Side-chain changes at the interface of an antibody Fv with YjcQ

The starting design is an antibody Fv that sits against the YjcQ protein of Flavonifractor plautii, mainly through its heavy chain (HC), with a small contribution from its light chain (LC). All structures and binding effects described here are computed, and none has been measured.

Target sequence, possibly one domain of the protein: MEEYLNVYRCFYRVVGQLVARREFLTYQRQTSNSKAYEIAPARSVKELLEEQPLEQAQNMLQVWAAAGLVEAEPEIVVNTTVQGRTVRAIRFQRAAVSLVKDFIY

Starting design: VH: EVQLEQSGAELMKPGASVKISCKATGYSIKNGNTEWIKQRPGHSLEWIGEIHIMIEFEYYNEKVKGKVTFTADASSNTAYMQLSSLTSEDSAVYYCARFGRRGAYWGQGTTLTVSS VL: DIELTQSPATLSVTPGDSVSLSCRASQSVSDKLHWYQQKSHESPRLLIKYATQSVSGIPSRFSGSGSGTDFTLSINSVETEDFGVYFCQQTAQLPLTFGGGTKLDIK

Structure prediction before any mutation:
Amino acid sequence: MEEYLNVYRCFYRVVGQLVARREFLTYQRQTSNSKAYEIAPARSVKELLEEQPLEQAQNMLQVWAAAGLVEAEPEIVVNTTVQGRTVRAIRFQRAAVSLVKDFIY
Amino acid sequence: EVQLEQSGAELMKPGASVKISCKATGYSIKNGNTEWIKQRPGHSLEWIGEIHIMIEFEYYNEKVKGKVTFTADASSNTAYMQLSSLTSEDSAVYYCARFGRRGAYWGQGTTLTVSS
Amino acid sequence: DIELTQSPATLSVTPGDSVSLSCRASQSVSDKLHWYQQKSHESPRLLIKYATQSVSGIPSRFSGSGSGTDFTLSINSVETEDFGVYFCQQTAQLPLTFGGGTKLDIK
Repeated sequence: MEEYLNVYRCFYRVVGQLVARREFLTYQRQTSNSKAYEIAPARSVKELLEEQPLEQAQNMLQVWAAAGLVEAEPEIVVNTTVQGRTVRAIRFQRAAVSLVKDFIY
Repeated sequence: EVQLEQSGAELMKPGASVKISCKATGYSIKNGNTEWIKQRPGHSLEWIGEIHIMIEFEYYNEKVKGKVTFTADASSNTAYMQLSSLTSEDSAVYYCARFGRRGAYWGQGTTLTVSS
Repeated sequence: DIELTQSPATLSVTPGDSVSLSCRASQSVSDKLHWYQQKSHESPRLLIKYATQSVSGIPSRFSGSGSGTDFTLSINSVETEDFGVYFCQQTAQLPLTFGGGTKLDIK
């Protein structure tokens, strides 16, 4: 119970900050990926995780992937093309990000 | 009904500090952002920044770096903005606001006058 | 910073006229452009959210259009209570920014 709550609290804080900082990248065209995911630079996600208490942040990306909050196939951190540039990014499930947006706005 | 009530007008001398309050009713400030906006006569509206308690987020416009500090007190449901080292350029009306997906709500404004 | 340029700066009209106010963004803000009205000695009042969406309690004569960089606020059959300053705001990117405003004067 406490372990489960800590995972979702960390997700709420990190994703909430990504939303507030406007760090989620915008697809230029709608695709199956743009319908399924919100994408954020891996650097931004990792920096925000480093600001969390050490116990909460350890292996958090793998924990989120196991919980179905981020996409892990083929990898959690992937190269993606946004506005003609290649960015190392993490794909967040759009429904999960939308719930966070509903709580902070 | 969402309402934001700000503290009253302030007359200050250069070099002083001032703290403007923004009391919310109709929602909990810990669950939403509080925005701060400056309006000088003859100038565009200037977004100062925002604070969100629950996601532990603060953002300050680069133009006010080092001048402004946001705090909030969840128990009184009140947000605060402190301005330090006041100059005549800080004379303005200051608003707090909540910009949400369902709407935007503004306080009534707090007039700050800084004169020698 | 995303710059929002509003035009015209001032517009004088007779009640009953229909008007369009322009807001142009220096880069795309998608639909994250909002319109406000501010009357003398009052706080701003939200009229249109997300470029085109209506706001509860706002008369239907106010409507918004556009996306990306070019946005329009339309007032169909202006009333004497509509005078004041209208400004746009983008929320797509930090820092949030506002246009310089269009003053609507009623003849």

Numbering is sequential along each chain rather than by an antibody scheme, and residues without an HC or LC prefix belong to the target. In CDR-H2, HC I55, HC E56 and HC F57 lie along a helical stretch that includes Y12, R13, G16, Q17, A20 and R21, with HC E56 forming a salt bridge to R13. Near the target's C-terminus, HC H52 rests on I104, while HC R101 pairs with D102 and lies against Y105. The backbone of LC T91 hydrogen-bonds to the loop residue R22. Each candidate is built on the current lead, initially this design, and compared with it.

According to the prediction, the HC E50R/G100A variant binds the target far worse than the starting design. In that design, HC E50 of CDR-H2 grazes A20 and R22, and HC G100 of CDR-H3 grazes Y105. The variant yields no reliable bound structure. An arginine near R22 could be repelled, and alanine could restrict the CDR-H3 backbone, but the two effects cannot be separated.

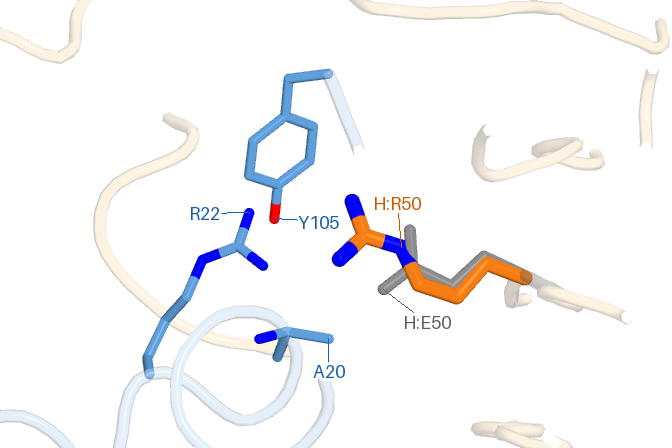
HC E50R near A20, R22 and Y105, laid onto the earlier design's pose, with the old side chain in gray, the new one in orange and target residues in blue. Each close-up shows one of several predicted models, with close polar atoms joined by dashes; a bond that most other predictions lack is treated as absent in the text.

Variant HC M54F is predicted to be affinity-enhancing. The methionine in CDR-H2 only brushes Y12 and R13, whereas phenylalanine packs against R9, Y12, R13 and F103 and makes a backbone hydrogen bond to R13. Neighboring HC I55 gives up its contact with Y12. A broad, rigid ring probably suits this patch of aromatic groups and long arginine side chains better than a flexible methionine does. This candidate becomes the current lead.

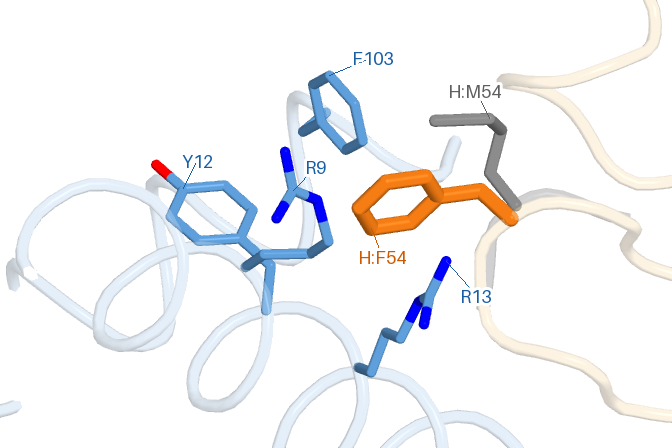
HC M54F with R9, Y12, R13 and F103.

With HC R101Y, expected affinity roughly holds. Tyrosine keeps the packing that this CDR-H3 arginine makes against K101 and Y105 but loses the salt bridge to D102. Nearby contacts rearrange, with HC F54 trading F103 for I104 and HC H52 reaching Y105. The salt bridge appears dispensable, or its loss is offset, and the change is not kept.

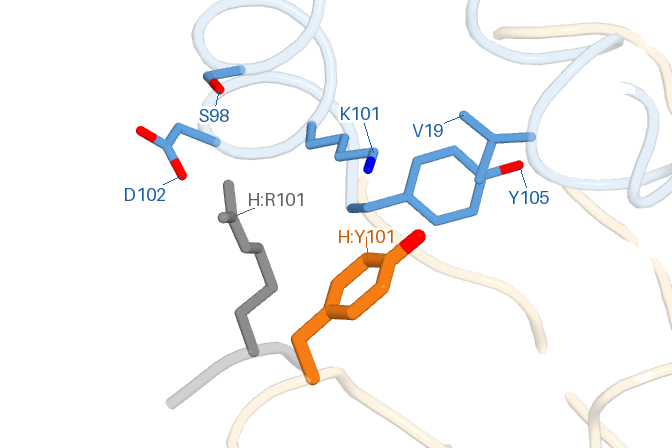
HC R101Y with K101, D102 and Y105.

For HC N33Q/R101N, the computed result is essentially unaltered binding. Glutamine at HC 33, in CDR-H1, rests on Y105 as asparagine does. The short asparagine at HC 101 gives up both the salt bridge and the packing, retaining only glancing contact with K101, D102 and Y105. This again suggests that the arginine is not essential. The current lead stands.

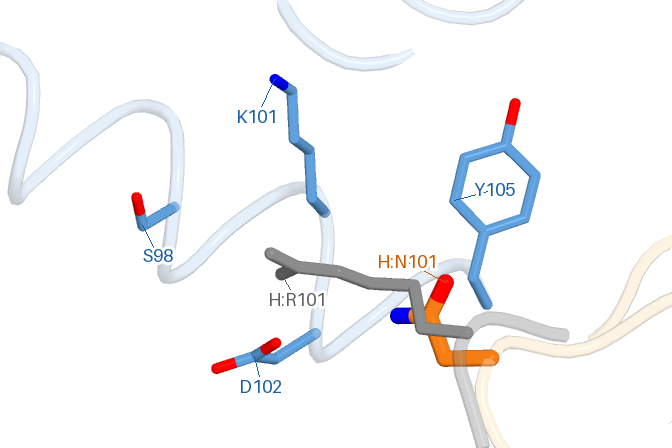
HC R101N with S98, K101, D102 and Y105.

The HC I55Q variant is predicted to bind far worse than the current lead. Isoleucine here packs against R13, G16, Q17 and I104, bridging the two helical segments. Glutamine keeps the backbone hydrogen bond to Q17 but loses the R13 packing, and HC E56 loses its own backbone bond to Q17. New contacts elsewhere, including a salt bridge from HC E50 to R22, do not compensate. A polar amide is probably a poor fit for the surface over G16 and I104, and the change is dropped.

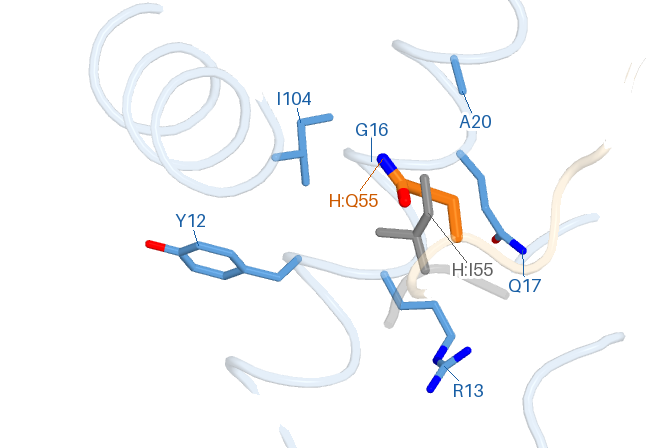
HC I55Q with R13, G16, Q17 and I104.

Variant HC N31D is modelled as affinity-preserving. This CDR-H1 position makes only marginal contact with F103 and I104, and aspartate adds an equally light touch on Y105. The new charge finds no partner, consistent with a position at the rim of the interface. The change is not carried forward.

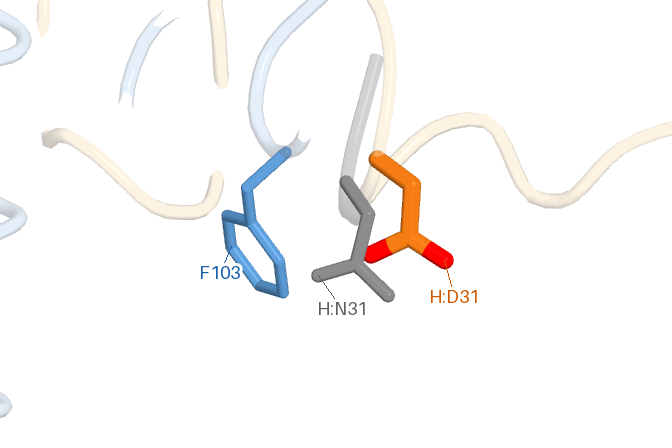
HC N31D beside F103.

As a result of HC N33V/R101N, predicted affinity increases. Valine takes over the packing on Y105, while asparagine at HC 101 again only skims K101, D102 and Y105. This candidate differs from HC N33Q/R101N only at HC 33, so the advantage over that variant belongs to valine. The contacts look alike, but a compact nonpolar group may sit against the tyrosine ring more favorably than an amide. Both changes enter the current lead, although HC R101N has not been assessed alone.

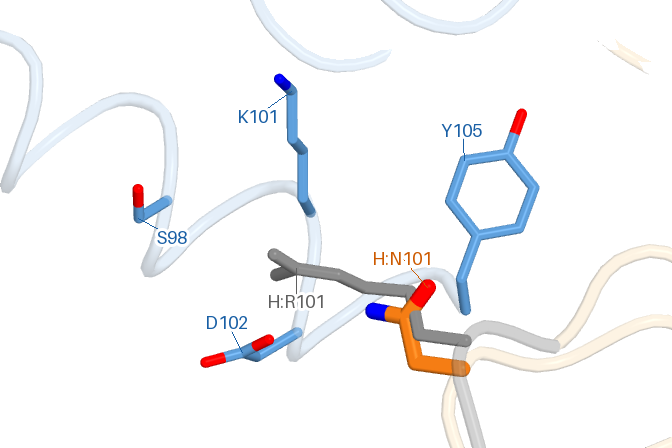
HC R101N, from the HC N33V/R101N candidate, with S98, K101, D102 and Y105.

Computed for HC I55Q on this new background: much weaker binding to the target. This time glutamine keeps all of the isoleucine's packing partners and adds a hydrogen bond to the backbone of Y12. However, HC H52 shifts from I104 to A20, and HC E56 again loses its backbone bond to Q17. The extra hydrogen bond apparently does not repay the cost of burying a polar group and disturbing the loop. Isoleucine stays.

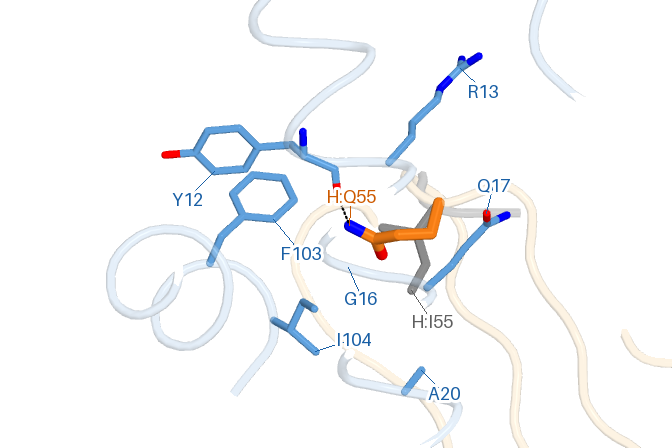
HC I55Q with Y12, R13, G16, Q17 and I104.

According to the prediction, HC I55E/LC L96P binds far worse than the current lead. The pair replaces the well-packed isoleucine and a CDR-L3 leucine that just reaches R22, and no dependable binding mode emerges. Burying a carboxylate at HC 55 is likely to be costly, in line with the glutamine results, but proline could also distort CDR-L3. Neither change is kept.

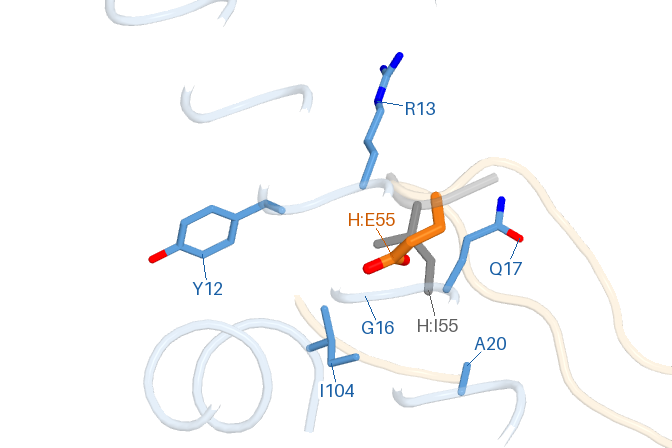
HC I55E near R13, G16, Q17 and I104, laid onto the earlier design's pose.

Variant HC I55L/LC T91D is expected to be affinity-lowering. Leucine still meets R13, G16 and I104 and keeps the backbone bond to Q17, but no longer packs against that residue. HC F54 loses R9, and HC E56 loses its backbone bond to Q17. Aspartate at LC 91 exchanges a backbone hydrogen bond to R22 for a salt bridge, and HC E50 also pairs with R22. Shape may matter at HC 55 as well as hydrophobicity, though the LC change could share responsibility. The current lead is retained.

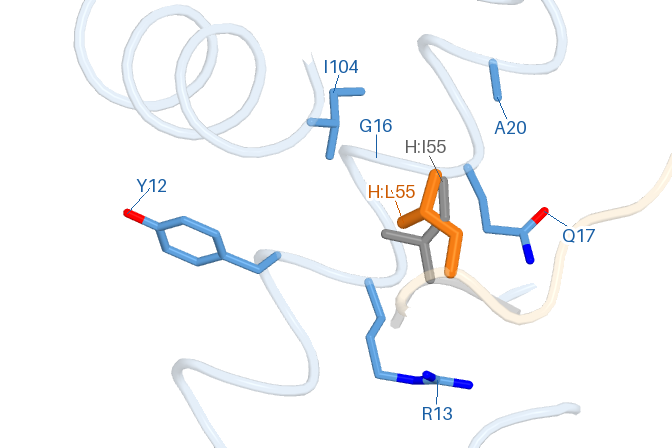
HC I55L with R13, G16, Q17 and I104.

With HC E50L, modelled affinity decreases. Glutamate only grazes A20 and R22, and leucine makes no consistent target contact, so direct contacts explain little of the loss. The acid may offer a favorable charge near R22 or help support the surrounding loops, either of which would also fit the earlier arginine result. Glutamate stays.

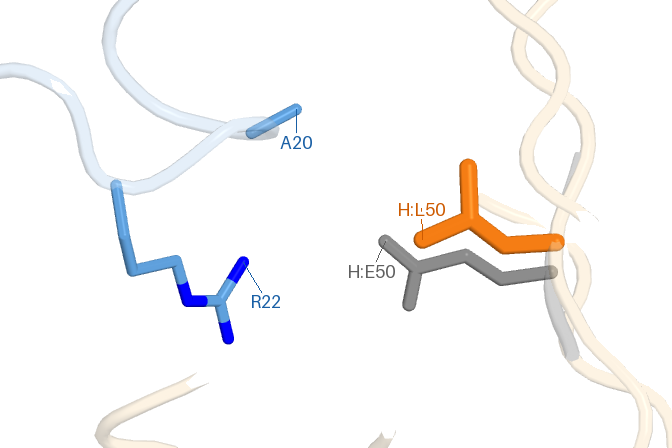
HC E50L near A20 and R22.

The computation for HC F57E gives weaker binding to the target. Phenylalanine spans Q17, A20 and R21. Glutamate gains a hydrogen bond to Q17 and a salt bridge to R21, but gives up the packing on A20 and R21. HC H52 and HC Y59 now contact A20, while HC H52 and HC I55 lose I104 and HC F54 loses R9. The ring's coverage of the helix seems to be worth more than the new polar bonds, and the change is discarded.

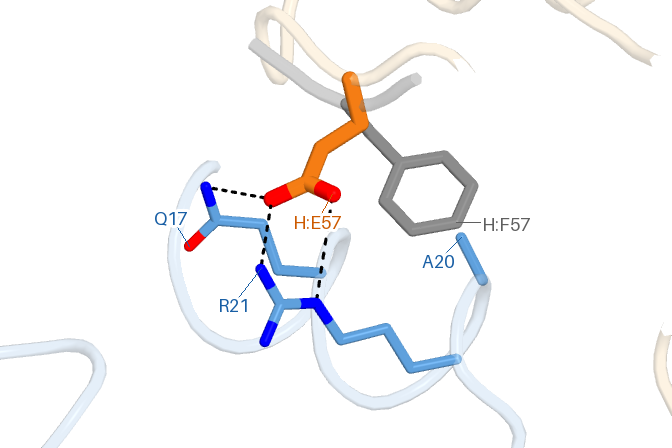
HC F57E with Q17, A20 and R21.

The HC V33I/G100S variant is predicted to bind much as the current lead does. Isoleucine retains Y105 and extends to I104, while serine, like glycine, hardly engages Y105. HC R98 gains a hydrogen bond to the I104 backbone and other small contacts appear, but HC F54 loses its packing on R13. Gains and losses may cancel, and neither change is adopted.

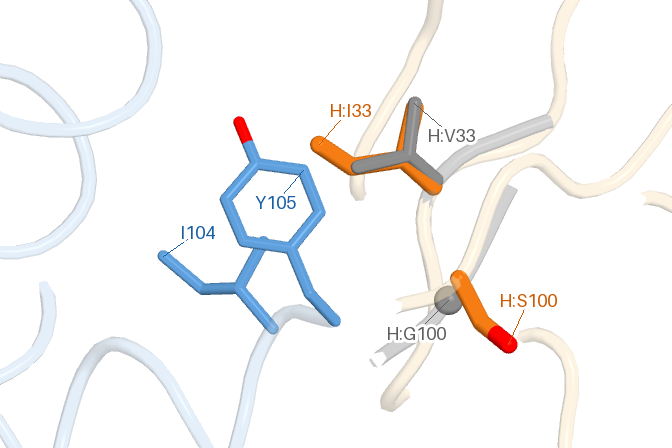
HC V33I/G100S with I104 and Y105.

Variant HC G32K is computed to be affinity-enhancing. Glycine in CDR-H1 has only a faint contact with I104. Lysine reaches the target's C-terminal end, hydrogen-bonding to the backbones of D102, F103 and Y105 and packing against F103 and Y105. HC H52 also gains contact with A20 and Y105. The end of a helix exposes carbonyl oxygens, which plausibly welcome an ammonium group, while the lysine's hydrocarbon stem lies against the aromatic residues. This candidate becomes the current lead.

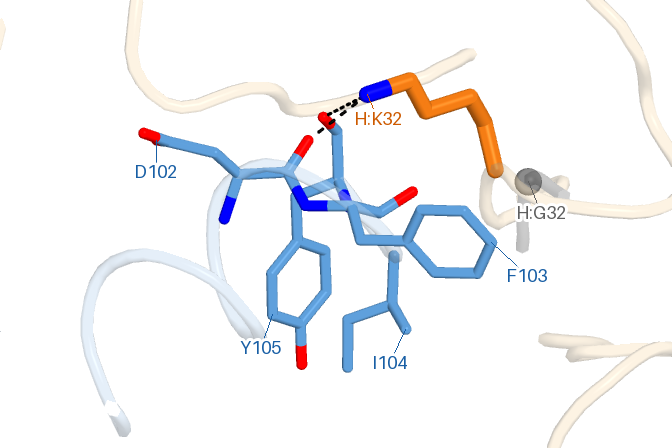
HC G32K with D102, F103, I104 and Y105.

With LC T91Y, predicted affinity holds about steady. Tyrosine preserves the hydrogen bond to R22, which uses the binder's backbone and so need not depend on the side chain. LC A92 adds a backbone bond to R22, and HC R102 forms a salt bridge with D102 as HC N101 loses a hydrogen bond to it. The ring itself gains no packing, and threonine is retained.

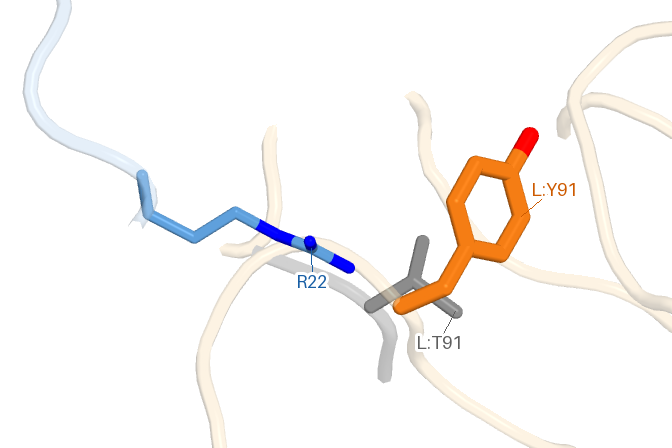
LC T91Y beside R22.

The best design overall is HC G32K/N33V/M54F/R101N with an unchanged LC. It is predicted to bind far better than the starting design, and its interface is modelled with confidence.

Final design: VH: EVQLEQSGAELMKPGASVKISCKATGYSIKNKVTEWIKQRPGHSLEWIGEIHIFIEFEYYNEKVKGKVTFTADASSNTAYMQLSSLTSEDSAVYYCARFGNRGAYWGQGTTLTVSS VL: DIELTQSPATLSVTPGDSVSLSCRASQSVSDKLHWYQQKSHESPRLLIKYATQSVSGIPSRFSGSGSGTDFTLSINSVETEDFGVYFCQQTAQLPLTFGGGTKLDIK

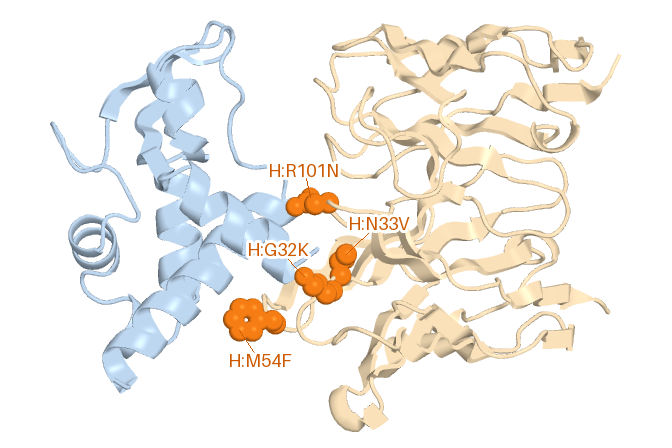
The final complex, with the target in pale blue, the binder in pale orange and side chains that differ from the start as orange spheres.

The predictions favor a binder that covers the R9 to R21 helix with nonpolar side chains from CDR-H2. This means an aromatic ring at HC 54 against R9, Y12, R13 and F103, isoleucine at HC 55 over G16 and I104, and phenylalanine at HC 57 across Q17, A20 and R21. HC H52 and the salt bridge from HC E56 to R13 accompany this core, although neither is varied. At the target's C-terminus, the predictions favor lysine at HC 32 to meet the backbone and a branched nonpolar residue at HC 33 against Y105. HC 31, HC 101 and LC 91 appear more tolerant, while glutamate is preferred at HC 50 despite its slight contact. The models argue against polar residues at HC 55, against removing the acid at HC 50, and against trading the CDR-H2 packing for hydrogen bonds or salt bridges, even on this arginine-rich surface.